# Side-chain changes in a minibinder against a DUF2019 domain-containing protein

The target is a DUF2019 domain-containing protein from Bacillales.

Target sequence: MKNDELIEEYVSLIIEQGKAFEDANDKLNNKLDSRAEKIFEKISKSNQLKKMIMYLNHENDYVKFAVASKVYSFEPELSKEALKKVADGDSLLKMVVEITLNEINN

Starting binder sequence: MSKPISKEELEEIYQEVLKEVDEKFKDLPEEEKERLKEFLRLVFKRMAKLDPEERQEKLEEFLELLDKLYDGPSKLALIRLFRNGMTIIRSVQ

Predicted complex (target, then binder):
Amino acid sequence: MKNDELIEEYVSLIIEQGKAFEDANDKLNNKLDSRAEKIFEKISKSNQLKKMIMYLNHENDYVKFAVASKVYSFEPELSKEALKKVADGDSLLKMVVEITLNEINN
Amino acid sequence: MSKPISKEELEEIYQEVLKEVDEKFKDLPEEEKERLKEFLRLVFKRMAKLDPEERQEKLEEFLELLDKLYDGPSKLALIRLFRNGMTIIRSVQ
């Protein structure tokens, strides 16, 4: 699978994972998490992590949070901006992201 | 609740949550349970520093999130979200 296709597959899995989370579908969420992590390992081994930075601007809050967790160490300011947008939203992620932001700002 | 929760009451709730994690997540690898407990400690530490009314509001929001964690179908999904939060926090430390 080409590198651009790997990142798009990762993002697609995270979007589906967010839906499974909202639906309380734990079996599907676990399957999607396992698949997404395997795809991420391929992205990391091919040195394509920087291509993920553009997805910090994705409209889906689960994508923003997942991508931020992967690129924070080398793109902290853009990741913080994405996290602030998640914390301002209405998603179930809001509280987890608020706590994360409070900890990294202190 | 007729008055905001005190720091002492918050600590009691925290200890009860830790016991429930050990009980409800006994089948998880110990490393994953420790990551969950580490995030929980940061949550309660933060709440203890808030004004009493803010502490009460945040505690209620957090307990609603924990109800989803404890009651089955979202359990591992919530742990995965806490993992992402801890990954970010550890990258700063």

All structures and effects on binding described here are computed predictions, presumably reasonable ones, and none has been measured.

Candidate 1. F62S+I88L+V92L is predicted to weaken binding. In the parent, here the starting binder, F62 on helix 3 rests against target M95. On helix 4, I88 sits in a pocket formed by target F65, A68, S69, Y72, L83, T100 and I104, while V92 meets target Y72 and I104. The candidate cannot be placed reliably on the target, so its new contacts are unknown and no single change can be blamed. The parent is retained.

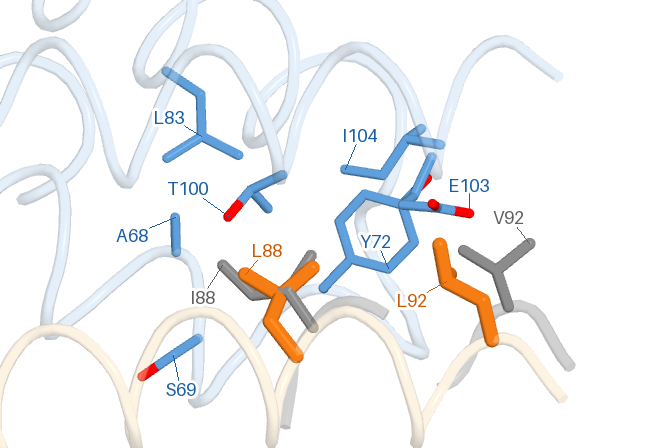
I88L+V92L near target A68, S69, Y72, L83, T100 and I104, with old side chains in gray, new ones in orange and target residues in blue. The close-ups each come from a single predicted structure, whose polar contacts are dashed; the text counts only contacts that most of the models share.

Candidate 2. Swapped into the parent, the N84R change leaves predicted binding about the same. Binder N84, on helix 4, lies against target F65 and S69. Arginine keeps both contacts and also reaches target A66. Elsewhere, binder L65 gains target M95 and binder L76 loses target N30. The position appears to accept a longer, charged side chain without benefiting from it, and the change is not kept.

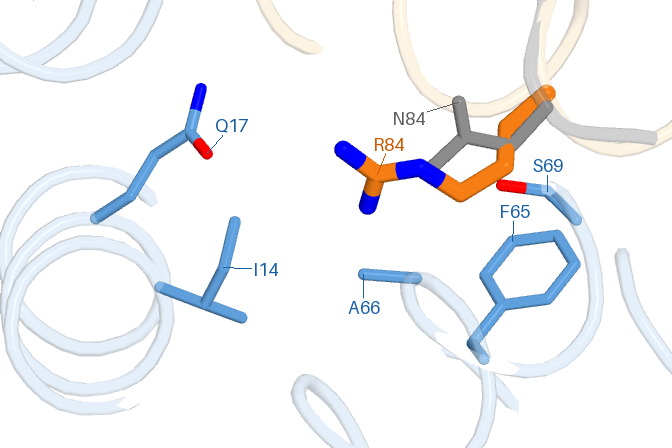
N84R beside target F65, A66 and S69.

Candidate 3. For L42I+K58L, predicted affinity goes up. On helix 2, I42 touches target E103 as leucine did. On helix 3, K58 gives up a salt bridge to target E98, and L58 settles against target M95 and I99. Binder K45 also gains a salt bridge to target E103, and binder P73 meets target D26. Covering the nonpolar patch may be worth more than the lost charge pair, although neither change is tested alone. This candidate becomes the parent.

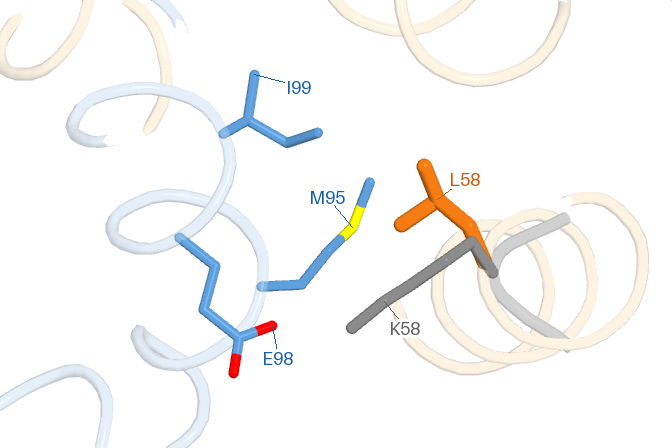
K58L with target M95, E98 and I99.

Candidate 4. R46Q is predicted to improve binding substantially. Binder R46, on helix 2, contacts target I99 and N102 and hydrogen bonds to the latter. Glutamine preserves these interactions and adds hydrogen bonds to target E103 and the backbone of target I99. Its shorter side chain ends in an amide that can both donate and accept hydrogen bonds, which probably suits these closely spaced partners. The change is carried forward.

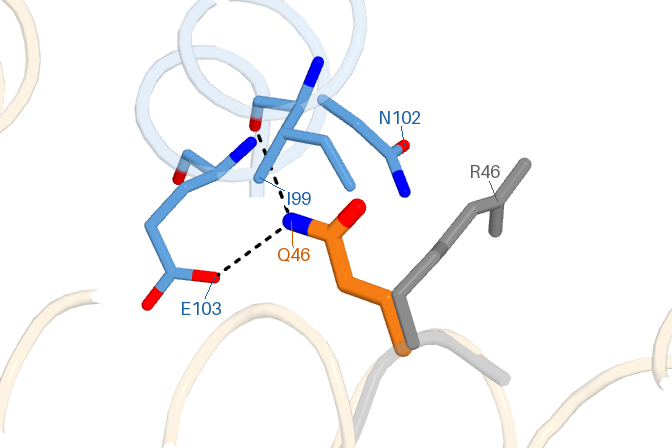
R46Q with target I99, N102 and E103.

Candidate 5. Introduced into the parent, S74A+L76Q+R80N boosts modelled binding. Binder loop position 74 only grazes the target in either form. Near the start of helix 4, Q76 keeps the contact with target N30, and the backbones of binder K75 and Q76 now hydrogen bond to target D26. N80 still touches target D33, but exchanges arginine's salt bridge there and its hydrogen bond to target N30 for a hydrogen bond to target N29.

Further away, binder L81 gains target V96 and binder L58 loses target M95. Aspartate is a good partner for the free backbone NH groups at the start of a helix, so closer seating against target D26 may explain the joint gain. All three changes enter the parent.

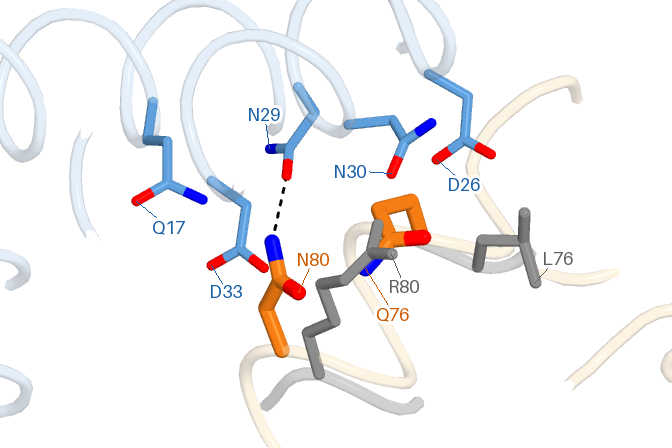
L76Q+R80N near target D26, N29, N30 and D33.

Candidate 6. With F62A, computed affinity goes down. The ring of binder F62 lies against target M95, which alanine scarcely reaches, and neighboring binder E61 also loses its contact with that methionine. A large nonpolar side chain seems necessary here to span the gap between helix 3 and the target. The parent keeps F62.

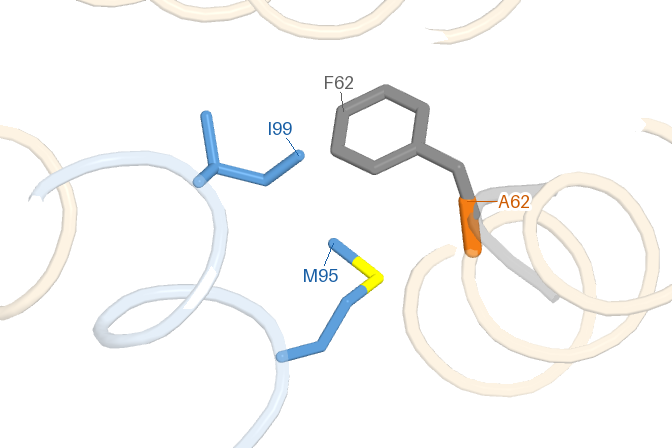
F62A beside target M95 and I99.

Candidate 7. Q46S is expected to weaken binding sharply. Binder Q46 hydrogen bonds to target N102, E103 and the I99 backbone, whereas serine merely brushes target I99. The salt bridge from binder K45 to target E103 also disappears. Polarity alone is evidently insufficient, probably because serine is too short to reach these partners. The change is discarded.

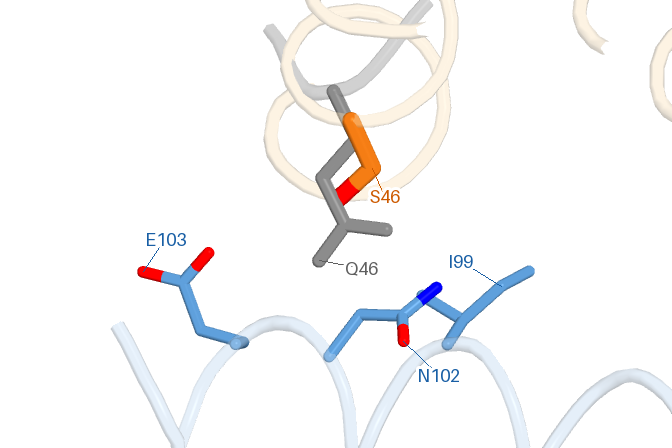
Q46S with target I99, N102 and E103.

Candidate 8. Placed in the parent, L69Y+L81T+S91A greatly impairs predicted binding. Binder L81 contacts target F21, F65, L93 and V96, of which threonine retains only V96. Binder S91 rests on target S73, while alanine makes only glancing contacts. On helix 3, Y69 keeps target F21, hydrogen bonds to its backbone and adds target L92. Binder Q46 also loses its bond to the target I99 backbone. A small polar residue in the hydrophobic cluster is a likely cause, though L81T is not isolated. The parent stands.

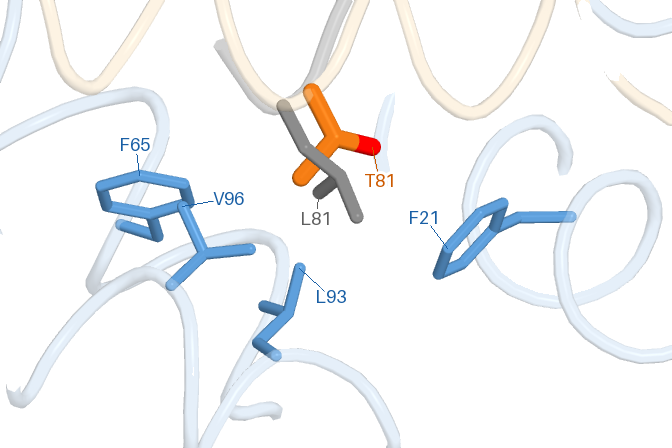
L81T among target F21, F65, L93 and V96.

Candidate 9. For Q76V+A77F+I88V, predicted affinity falls. Binder positions 76 and 77 both lose their backbone hydrogen bonds to target D26, although F77 keeps target F21 and adds target Y62 and L93. The shorter V88 no longer reaches target F65 or A68. Binder N80 also loses target N29 and D33, and binder L81 loses target F21. The added ring may unseat the start of helix 4, while valine may underfill its pocket. None of the changes is kept.

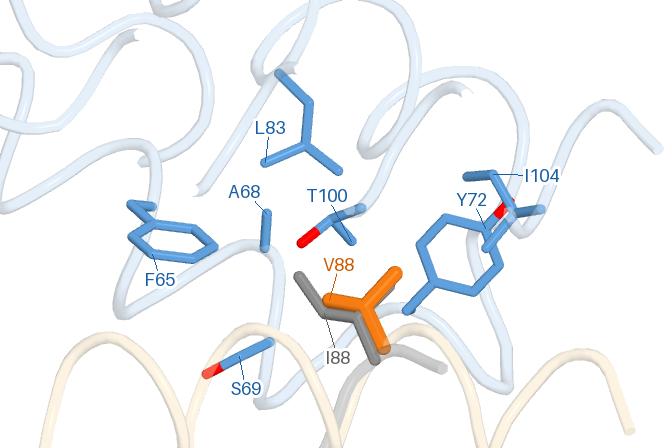
I88V among target F65, A68, S69, Y72, L83, T100 and I104.

Candidate 10. L81M+I88M weakens computed binding. Binder M81 retains target F21 and L93 but loses target F65 and V96, and binder M88 keeps all of isoleucine's partners except target I104. Both positions remain hydrophobic, which suggests that shape matters at one or both: flexible, unbranched methionine may fit less snugly than the branched residues. The parent is unchanged.

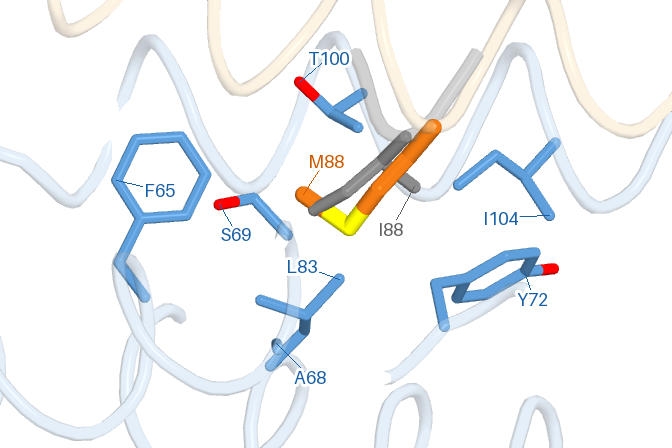
I88M among target F65, A68, S69, Y72, L83, T100 and I104.

Candidate 11. Swapped into the parent, G85Q+I88Y+V92L severely impairs modelled binding. In the parent, G85 lies just within reach of target F65 and T100, I88 occupies the adjoining pocket, and V92 meets target Y72 and I104. All three replacements add bulk to this face of helix 4. Crowding is plausible, but no dependable arrangement of the complex emerges, so contacts cannot confirm it. The candidate is set aside.

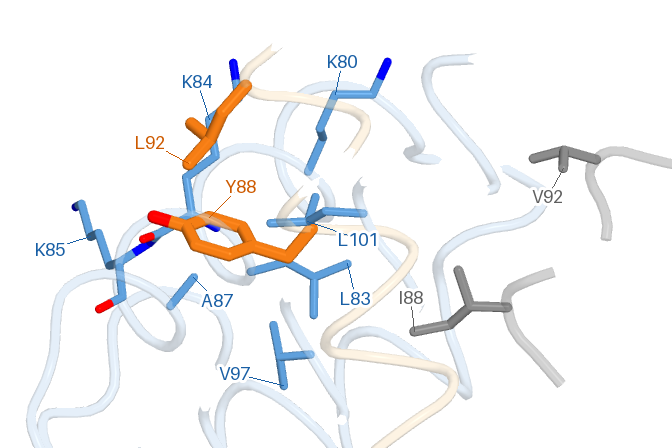
I88Y+V92L, with the candidate superimposed on the parent's pose, shown with target K80, L83, K84, K85, A87, V97 and L101.

Candidate 12. With P73W+I88V, expected affinity drops. Binder P73, in the loop before helix 4, touches target A24 and shares a backbone-to-backbone hydrogen bond with target D26, a residue that tryptophan only skims. V88 again loses target F65 and A68, and binder L81 also parts from target F65. An altered loop shape and a looser pocket could each contribute. Neither change is adopted.

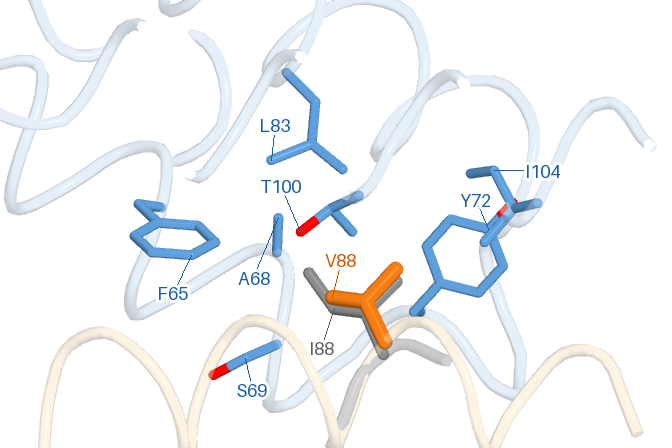
I88V with target F65, A68, S69, Y72, L83, T100 and I104.

Candidate 13. E61D+Q76K is predicted to weaken binding. Binder D61 touches target M95 as glutamate did. Binder K76 preserves the backbone hydrogen bond to target D26 and the contact with target N30, and adds packing against that aspartate. Binder R83 gains a salt bridge to target E37. These contacts do not account for the decline, and the parent is retained.

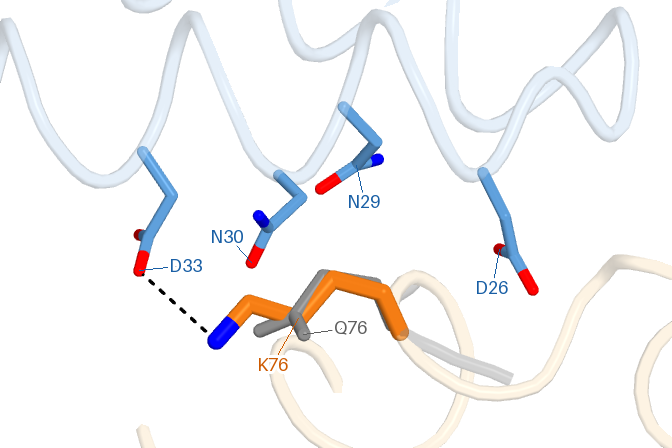
Q76K near target D26, N29, N30 and D33.

Candidate 14. Introduced into the parent, the N84P change strongly impairs predicted binding. Proline keeps asparagine's contact with target F65 but loses target S69. Further along the helix, binder K75 and Q76 lose their backbone bonds to target D26, and binder A77 leaves target F21. Since arginine is tolerated at position 84, the likely problem is the backbone: proline lacks the NH needed for helical hydrogen bonding and may bend helix 4. N84 stays.

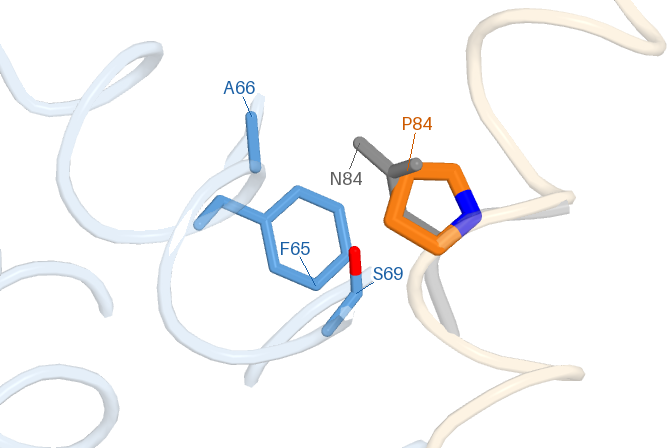
N84P beside target F65, A66 and S69.

Candidate 15. For I88L+S91D, computed affinity falls steeply. Although leucine is the same size as isoleucine, binder L88 loses target A68 and I104. Binder D91 gives up serine's contact with target S73 and only grazes target S69 and Y72. The different branching may fit the pocket poorly, and an unpaired charge at its rim may add a penalty, but the two effects cannot be separated. Both changes are dropped.

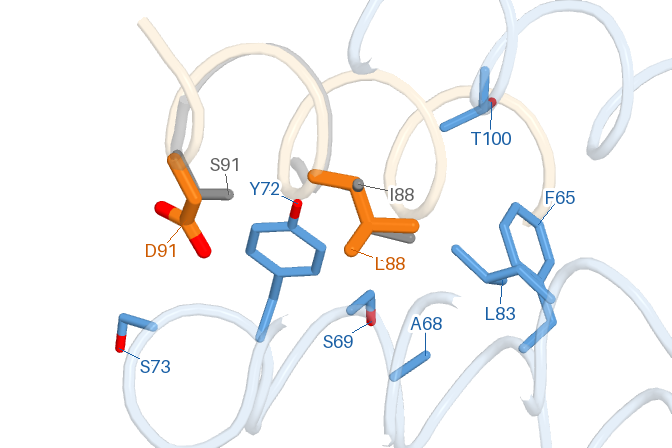
I88L+S91D with target F65, A68, S69, Y72, S73, L83 and T100.

Candidate 16. Q46L+A77L+R83H is expected to weaken binding. Binder L46 still touches target N102, but its side chain cannot form glutamine's hydrogen bonds. Binder L77 keeps target F21 and adds target N29 while losing the backbone bond to target D26. Binder R83 forms a salt bridge to target D33, whereas histidine finds no lasting partner. The lost polar interactions probably outweigh the new packing, which includes binder L65 and K68 against target L92. The parent stands.

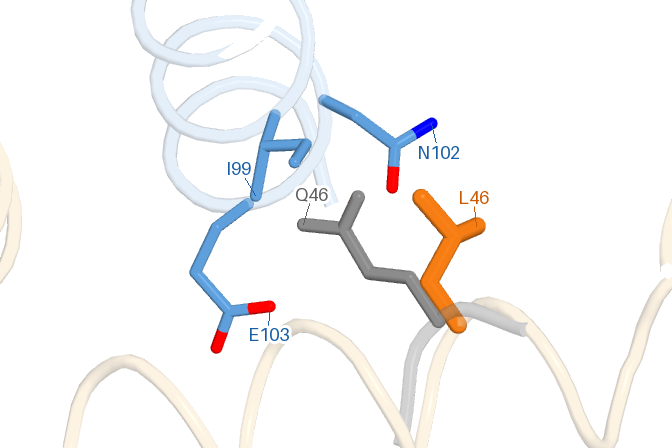
Q46L with target I99, N102 and E103.

Candidate 17. Placed in the parent, F39A+F62Y greatly reduces modelled binding. Binder F39, on helix 2, covers target V96 and I99, and alanine holds neither. Binder Y62 keeps target M95 and adds target I99, while binder Q46 loses both its hydrogen bond and its packing with target N102. Removal of the F39 ring is the more obvious cause, though an effect of the tyrosine cannot be excluded. The candidate is not carried forward.

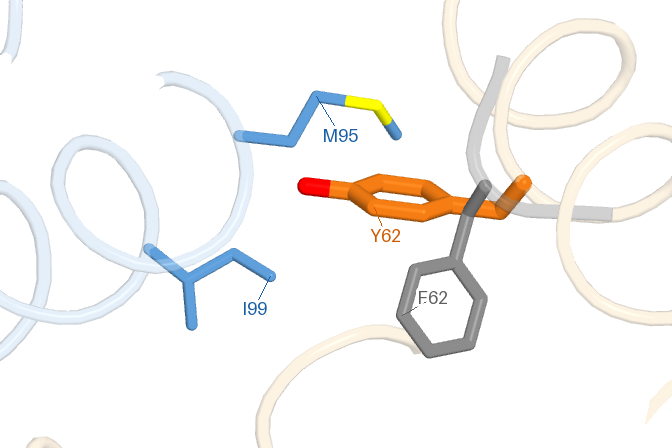
F62Y beside target M95 and I99.

Candidate 18. With R83Q+S91A, predicted affinity goes down. Neutral Q83 loses arginine's salt bridge to target D33 and makes no persistent contact in its place. At binder position 91, packing shifts from target S73 to target Y72. The missing charge pair is a reasonable explanation and agrees with candidate 16, but S91A may also contribute. The parent is retained.

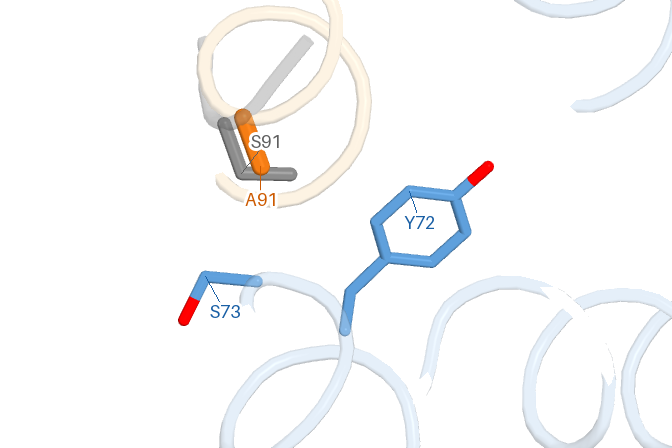
S91A beside target Y72 and S73.

The best design overall is candidate 5, which carries L42I+R46Q+K58L+S74A+L76Q+R80N. Its interface is modelled with confidence, and it is predicted to bind far better than the starting binder.

Final binder sequence: MSKPISKEELEEIYQEVLKEVDEKFKDLPEEEKERLKEFLRIVFKQMAKLDPEERQELLEEFLELLDKLYDGPAKQALINLFRNGMTIIRSVQ

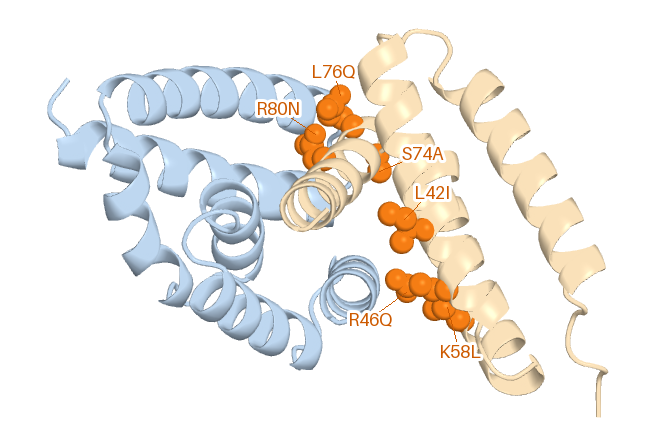
The whole final complex, with the target in pale blue, the binder in pale orange and side chains that differ from the start as orange spheres.

The predictions favor a binder with a closely fitted hydrophobic face on helix 4. Binder I88 fills the pocket between target F65, Y72, L83 and I104, and binder L81 covers target F21, F65, L93 and V96. Every candidate that replaces either branched residue fares worse, although each also carries other changes. Aromatic rings at binder positions 39 and 62 cover target M95, V96 and I99, with the more direct evidence for F62.

Around this core, the predictions favor polar groups with suitable reach. The clearest case is glutamine at binder position 46, which links target I99, N102 and E103 and far outperforms both arginine and serine. Combined changes also support I42 with L58, a positive charge at binder position 83 opposite target D33, and A74, Q76 and N80 together, with the start of helix 4 offering its backbone to target D26.

The changes most clearly disfavored are proline at binder position 84 and very short side chains at positions 46 and 62. With less certainty, the predictions also argue against added bulk at binder positions 73, 77, 85 and 92, a small polar residue at 81 and a negative charge at 91. Additional contacts alone do not ensure higher predicted affinity, particularly when they come at the expense of existing hydrogen bonds.